Target, a DUF4258 domain-containing protein from Candidatus Methanoperedens nitroreducens: MDFDCSQHAEMKLKERKISKSEAEDIIKNPESVFLDIETGNLVAVGERKSRPGHRLIIVYSSGERIKLITVIDTSRMEIIKMREKRGRWVRIK

Starting design, an 88-residue minibinder: MSDDERFERALRALLEFARREGYTPEEVAEVVRYLARSQAAKGVPYERLKRRLLGVPLVFARYPDDPELILAVFEAMGEALREYKASQ

Here is the predicted structure of the unmutated complex.
């Protein structure tokens, strides 16, 4: 799977101390995937194996090449549930 | 960008994801039906939802070699619209 990471996304990965391989693994084998209706971006969610109790929320765009847009590390599922409840994120996997 | 244009962009992303993941036409239809129902539950007026879903055939103009997918999506959209109208 071809994989791009913008300069902004690389900065976010470094800032949150997330390896690129962690993000790639979650995109390849996610717990769930959402469609962000407002942006058209995809959102992959998966457990952060290096930090038990945490999940990574990986925002990326689809196309010929996958482009990583940003990453969020969270121990709270509330942000995911809220955006799904409001209809902004629609679960597609 | 208008809300209708955002919806079309999102639907294109859904279809590209489904193609990449190898979804069957039935699996795509199921997700499209869920998407349509989520818009209805969000309170999108019936006539606006109908207009948004009717725009999908224009998106499929770029995928003319998959008529089973197109029909499955149309049937899913029609089902969701009929359910929404019946609930009002």
């Amino acid at each position: 799977m071809d994989f791009d990471c913008s300069q902004h996304a690389e900065m976010k990965l470094k800032e949150r101390k997330i390896s690129k391989s962690e993000a790639e693994d979650i995109i390849k084998n996610p717990e769930s995937v959402f469609l962000d209706i407002e942006t058209g971006n995809l959102v992959a969610v998966g457990e952060r194996k290096s930090r038990p109790g945490h999940r990574l929320i990986i925002v990326y765009s689809s196309g010929e090449r996958i482009k990583l847009i940003t990453v969020i590390d969270t121990s709270r599922m509330e942000i995911i549930k809220m955006r799904e409840k409001r209809g902004r994120w629609v679960r597609i996997k | 960008m208008s809300d209708d244009e955002r919806f079309e962009r999102a639907l294109r992303a859904l279809l590209e994801f489904a193609r990449r993941e190898g979804y069957t036409p039935e699996e795509v239809a199921e997700v499209v039906r869920y998407l349509a129902r989520s818009q209805a539950a969000k309170g999108v007026p019936y006539e606006r939802l109908k207009r948004r879903l009717l725009g999908v055939p224009l998106v499929f103009a770029r995928y003319p070699d998959d008529p089973e997918l197109i029909l499955a999506v149309f049937e899913a959209m029609g089902e969701a619209l009929r359910e929404y109208k019946a609930s009002q």

The site consisted mainly of target strands and loops. The strands presented the hydrophobic residues V33, L35, L42, V90 and I92, along with R91 and K93, while the loops contributed I37, E38, T39 and G63. The binder met this surface with its first two helices and the loop between them.

All structures and changes in binding reported here were predicted, not measured. Each trial was compared with the reference, the best design up to that point, which was initially the starting design.

## Trial 1: L35F

Binder L35, in helix 2, lay against target I37 and V90. Changing it to phenylalanine was predicted to destabilize the complex strongly. No reliable binding pose emerged, possibly because the rigid ring fitted poorly in the space occupied by leucine.

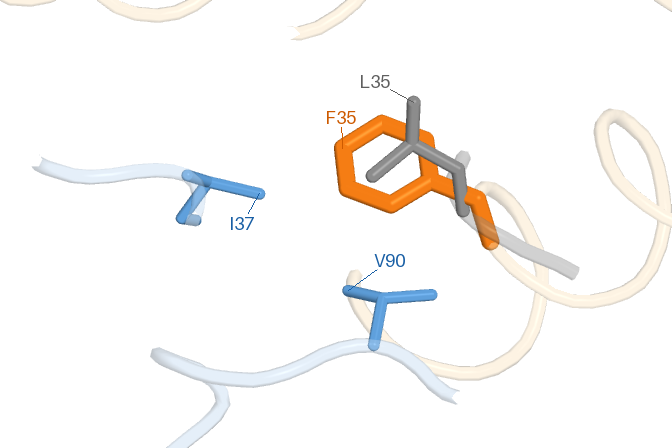
Binder L35F beside target I37 and V90, with the old side chain in gray, the new one in orange and target residues in blue. These views use one predicted model apiece and draw its polar contacts as dashes; a bond that most other predictions lack is treated as absent in the text.

## Trial 2: E21Y

E21Y replaced a helix 1 glutamate that formed a salt bridge with target K93. The result was a predicted loss, and the variant could not be placed with confidence. Tyrosine is neutral, so removal of the charge pair was the likely cause.

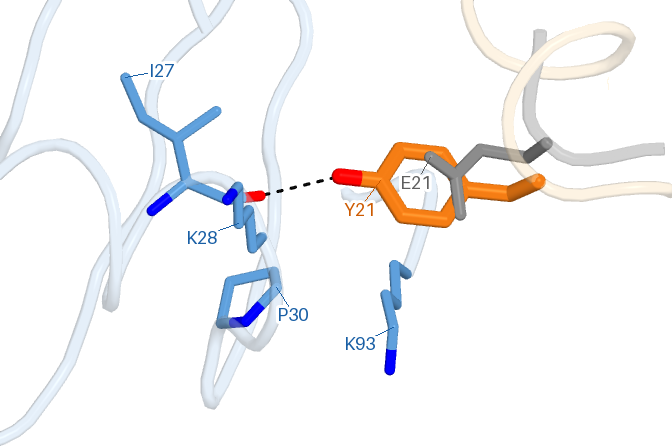
Binder E21Y with target I27, K28, P30 and K93.

## Trial 3: A10F

In helix 1, A10 rested against target L35 and I37. The change to phenylalanine was expected to reduce affinity greatly. The binding geometry became uncertain, suggesting that the helix approached the target too closely here to admit a large ring.

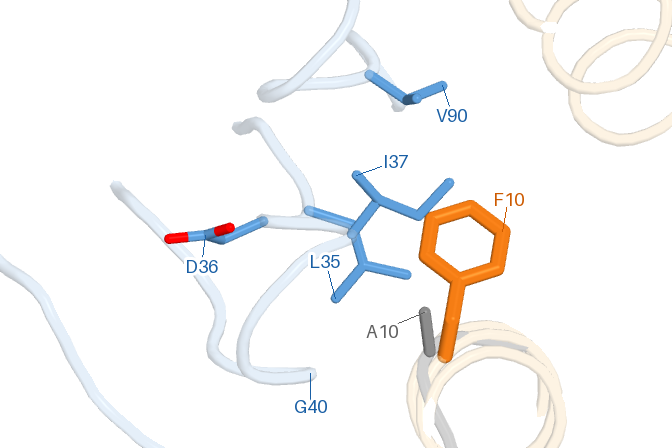
Binder A10F with target L35, D36, I37, G40 and V90.

## Trial 4: K42Q

K42, in helix 2, only grazed target R86. Its replacement by glutamine was expected to enhance affinity, and the variant became the reference. Q42 formed a hydrogen bond with the backbone of target K85 and lay against R86 and G87. Elsewhere, binder R20 lost its hydrogen bond to the target G63 backbone, and binder L35 lost contact with target I37. In this design, a neutral amide may have settled more easily than lysine beside the target's basic K85 and R86.

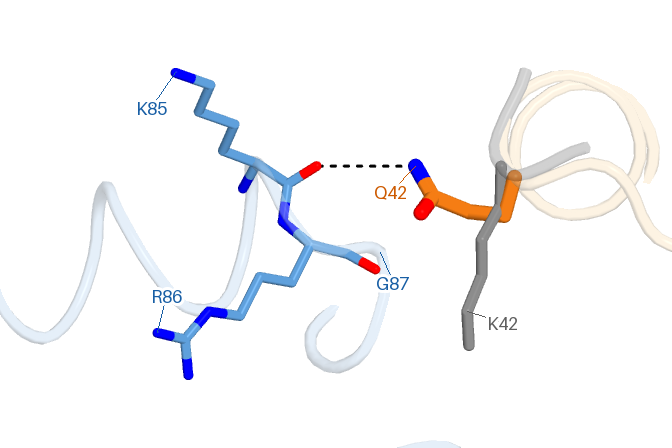
Binder K42Q with target K85, R86 and G87.

## Trial 5: L35F

L35F was repeated in the reference carrying Q42, where the binder's leucine contacted target V90. A large predicted loss followed. Again there was no dependable pose, consistent with a ring being the wrong size or shape for this position.

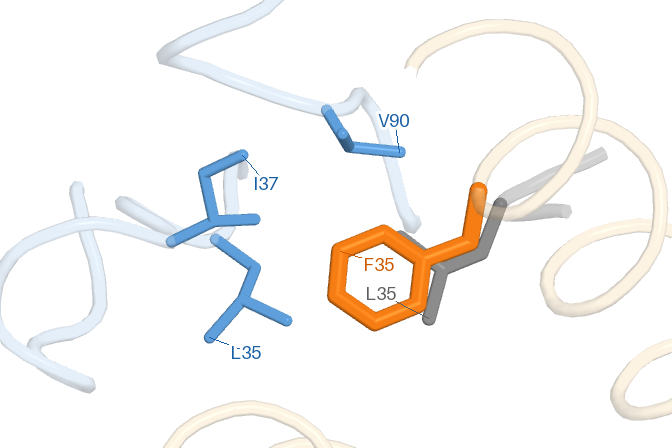
Binder L35F with target L35, I37 and V90.

## Trial 6: R20M

R20, in helix 1, made only glancing contact with target M1, L42, Y60 and S62. Methionine in its place was predicted to destabilize the complex. M20 had no persistent partner on the target. Arginine's reach, charge or hydrogen-bonding ability may have mattered more than its light contacts implied.

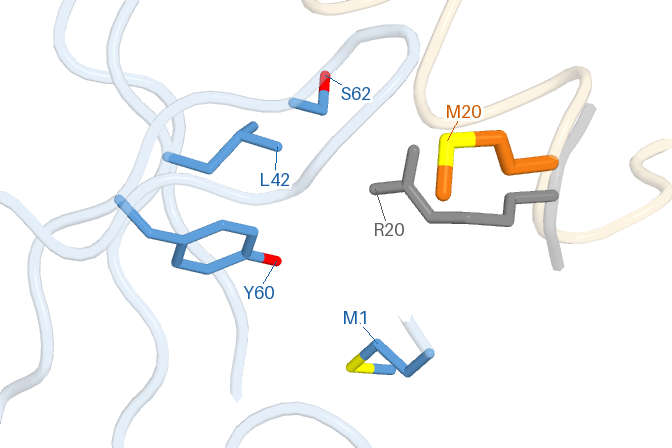
Binder R20M with target M1, L42, Y60 and S62.

## Trial 7: F17N

The ring of F17, in helix 1, sat among target V33, L42, I92 and K93. Changing it to asparagine was expected to reduce affinity sharply. The variant had no well-defined pose, probably because a small polar amide could not cover this largely hydrophobic patch.

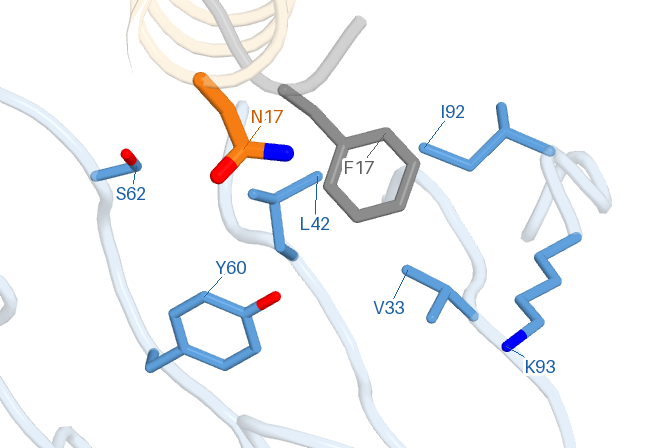
Binder F17N with target V33, L42, Y60, S62, I92 and K93.

## Trial 8: Y23R

Y23, in the loop between the helices, was hydrogen-bonded to the backbone of target I92. Substituting arginine gave a predicted loss. R23 also bonded to that backbone, but binder Q42 lost its hydrogen bond to target K85. The flexible arginine may have positioned the helices less well than the aromatic ring did.

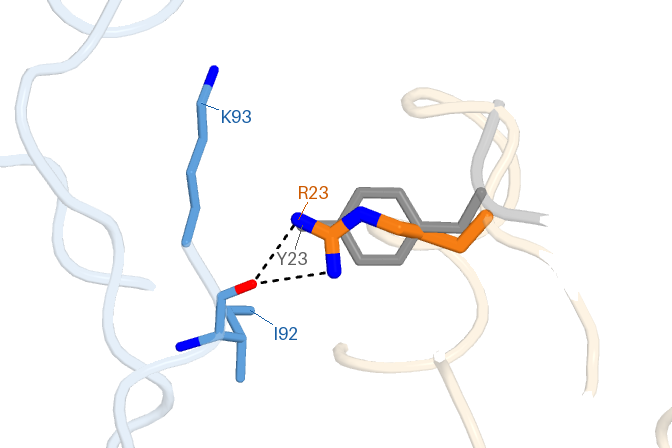
Binder Y23R with target I92 and K93.

## Trial 9: R20Y

Tyrosine was tried in place of R20, which brushed target M1, L42, Y60 and S62. This change was expected to reduce affinity. Y20 did settle against target M1, but that contact apparently did not make up for arginine's long, charged side chain, in line with the methionine result.

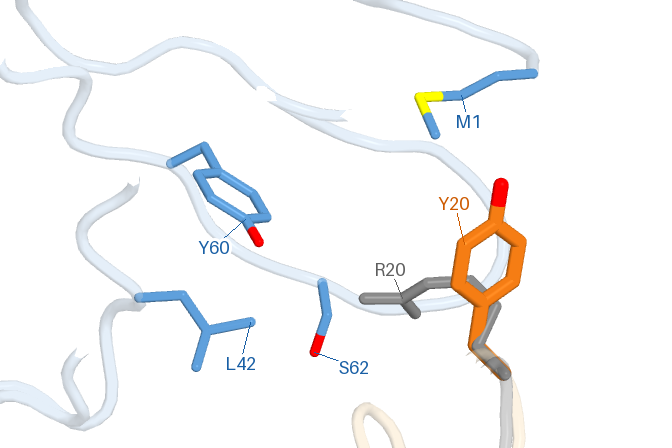
Binder R20Y with target M1, L42, Y60 and S62.

## Trial 10: L15E

L15, in helix 1, had no lasting contact with the target. The change to glutamate was predicted to stabilize the complex, and it joined K42Q in the reference. E15 made no lasting contact either, so the interface did not explain the gain. An effect on the binder's own fold or surface charge was possible.

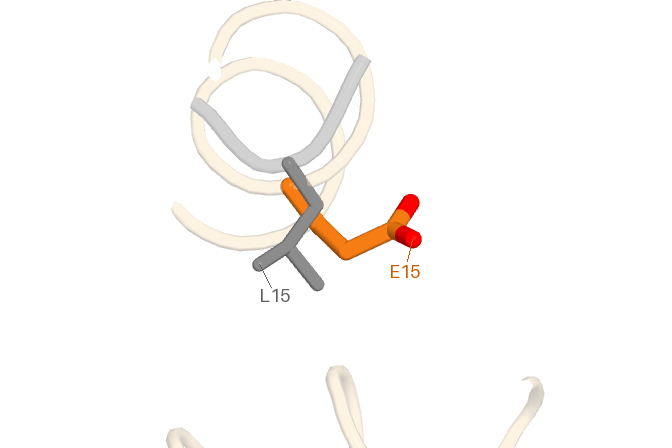
Binder L15E, with no target residue near enough to be drawn.

## Trial 11: L35P

Binder L35, still against target V90, was changed to proline. The predicted loss was large, and no trustworthy pose was found. Proline lacks the backbone amide hydrogen that a helix uses, so it probably distorted helix 2 as well as removing the leucine contact.

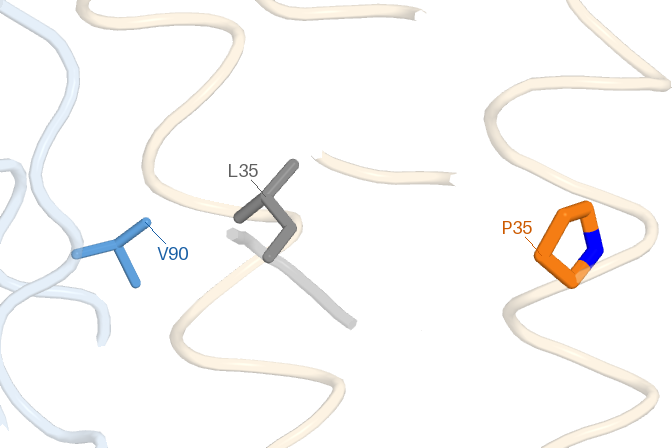
Binder L35P, overlaid on the earlier design's pose, with target V90.

## Trial 12: Y34R

Y34, in helix 2, leaned on target R91. Replacing it with arginine produced a predicted gain, and the change was kept in the reference. R34 stayed against R91 and added a hydrogen bond to its backbone. That bond plausibly outweighed the cost of bringing two positive charges together, which solvent can partly screen.

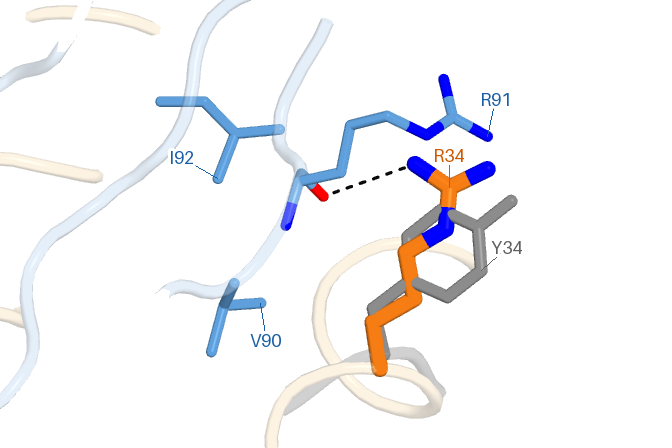
Binder Y34R with target V90, R91 and I92.

## Trial 13: F17Y

F17Y added a hydroxyl to the ring that contacted target V33, L42, I92 and K93. Predicted affinity was essentially unchanged, and the reference retained F17. Y17 preserved the contacts with V33, L42 and I92, though not K93, suggesting that aromatic coverage of the hydrophobic residues mattered most.

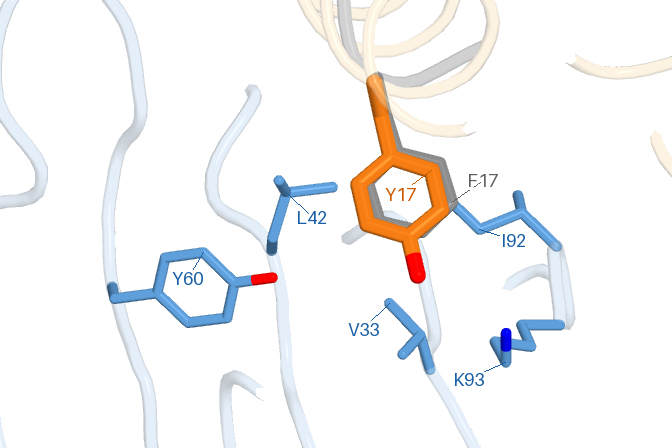
Binder F17Y with target V33, L42, Y60, I92 and K93.

## Trial 14: L35F

With E15, R34 and Q42 in place, phenylalanine again replaced binder L35, the neighbour of target V90. The change was predicted to destabilize the complex markedly. This time F35 contacted both I37 and V90 of the target, but binder S38 lost its hydrogen bond to the target G87 backbone. The bulkier ring may have made room for itself by displacing helix 2.

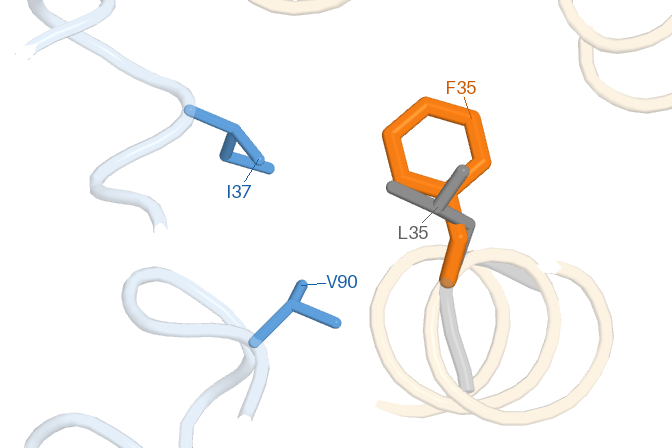
Binder L35F with target I37 and V90.

## Trial 15: Q42K

By this stage Q42 rested against target G87, without its earlier hydrogen bond to K85. Restoring lysine brought neither a predicted gain nor a loss, so Q42 stayed in the reference. K42 contacted target I37 and G87 and formed a salt bridge with E38. The starting lysine had lacked these partners, which suggested that glutamine's advantage depended on the surrounding design.

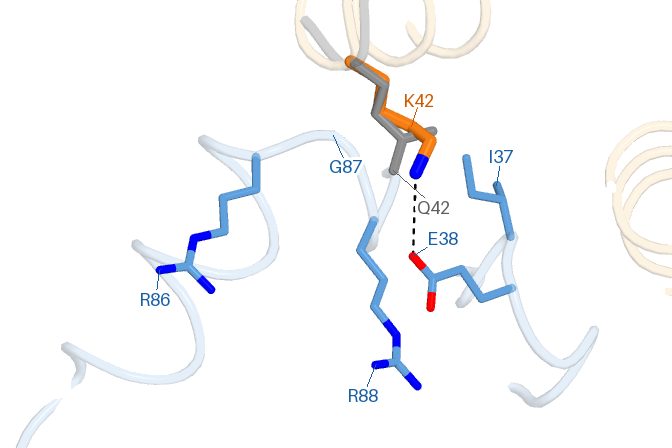
Binder Q42K with target I37, E38, R86, G87 and R88.

## Trial 16: A41Y

A41, in helix 2, lay just within reach of target K85, R86 and G87. Tyrosine here was expected to reduce affinity substantially. The complex could not be modelled with confidence, and the gap beside the alanine was probably too narrow for a ring.

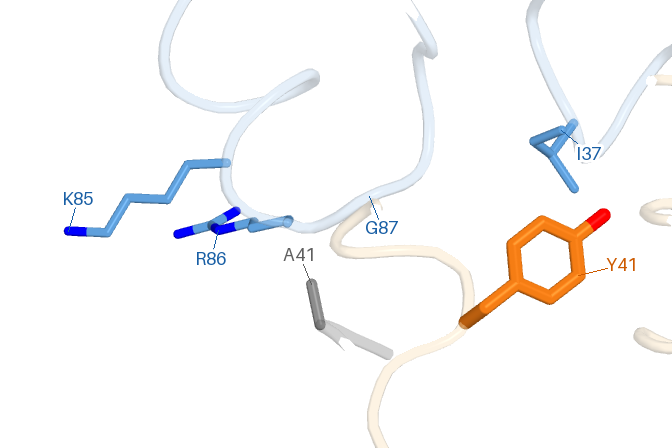
Binder A41Y, overlaid on the earlier design's pose, with target I37, K85, R86 and G87.

## Trial 17: F17L

Leucine replaced F17, whose ring spanned target V33, L42, I92 and K93. The outcome was a large predicted loss. L17 reached only I92, and binder A10 lost contact with target I37. Together with the asparagine and tyrosine results, this suggested that the position needed a broad aromatic surface and that hydrophobicity alone was insufficient.

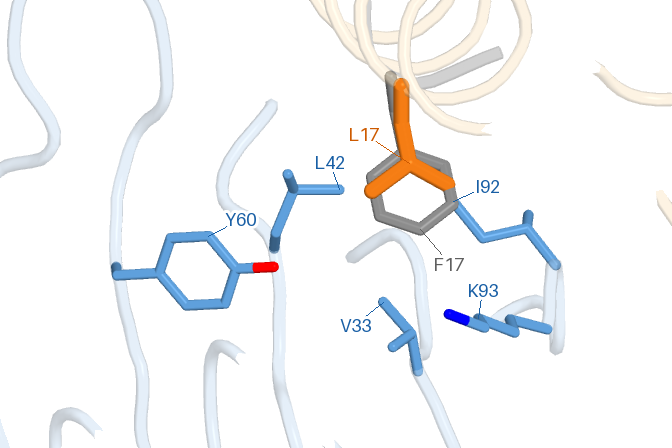
Binder F17L with target V33, L42, Y60, I92 and K93.

## Final design

The best design was the reference established in trial 12. It carried L15E, Y34R and K42Q, with a large predicted gain over the start and a confidently modelled interface.

Final sequence: MSDDERFERALRALEEFARREGYTPEEVAEVVRRLARSQAAQGVPYERLKRRLLGVPLVFARYPDDPELILAVFEAMGEALREYKASQ

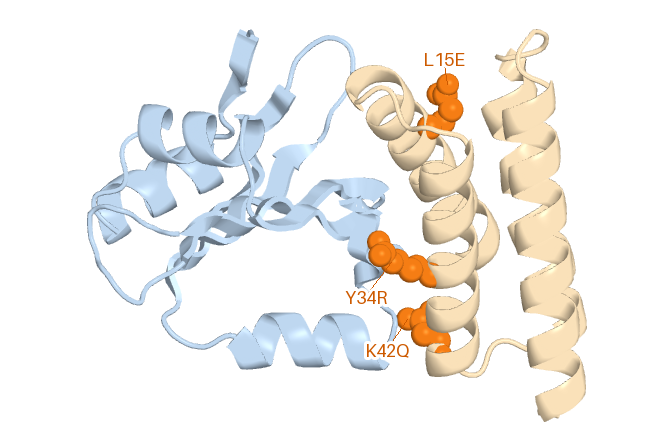
The whole final complex, with the target in pale blue, the binder in pale orange and side chains that differ from the start as orange spheres.

## What the predictions favored

The predictions favored a closely fitted hydrophobic core. Binder position 17 needed an aromatic ring, phenylalanine or tyrosine, over target V33, L42 and I92. Position 35 did best with leucine against target V90, and alanine was preferred to a large ring at positions 10 and 41. Binder L14 and V31 also contacted target I92, although neither was varied.

Around this core, the predictions favored polar side chains, several of them bonded to the target's backbone. In the final model, binder R20 reached target G63, Y23 reached I92, R34 reached R91 and the untested S38 reached G87, while binder E21 paired with the charge of target K93. Position 42 accepted glutamine or lysine in the final background, and glutamate was preferred to leucine at position 15, outside the interface.

The changes to avoid, according to these predictions, were aromatic bulk at binder positions 10, 35 and 41, proline at 35 and removal of the ring at 17. Smaller but clear predicted losses came with removing the charge at 20 or 21 and with exchanging tyrosine for arginine at 23.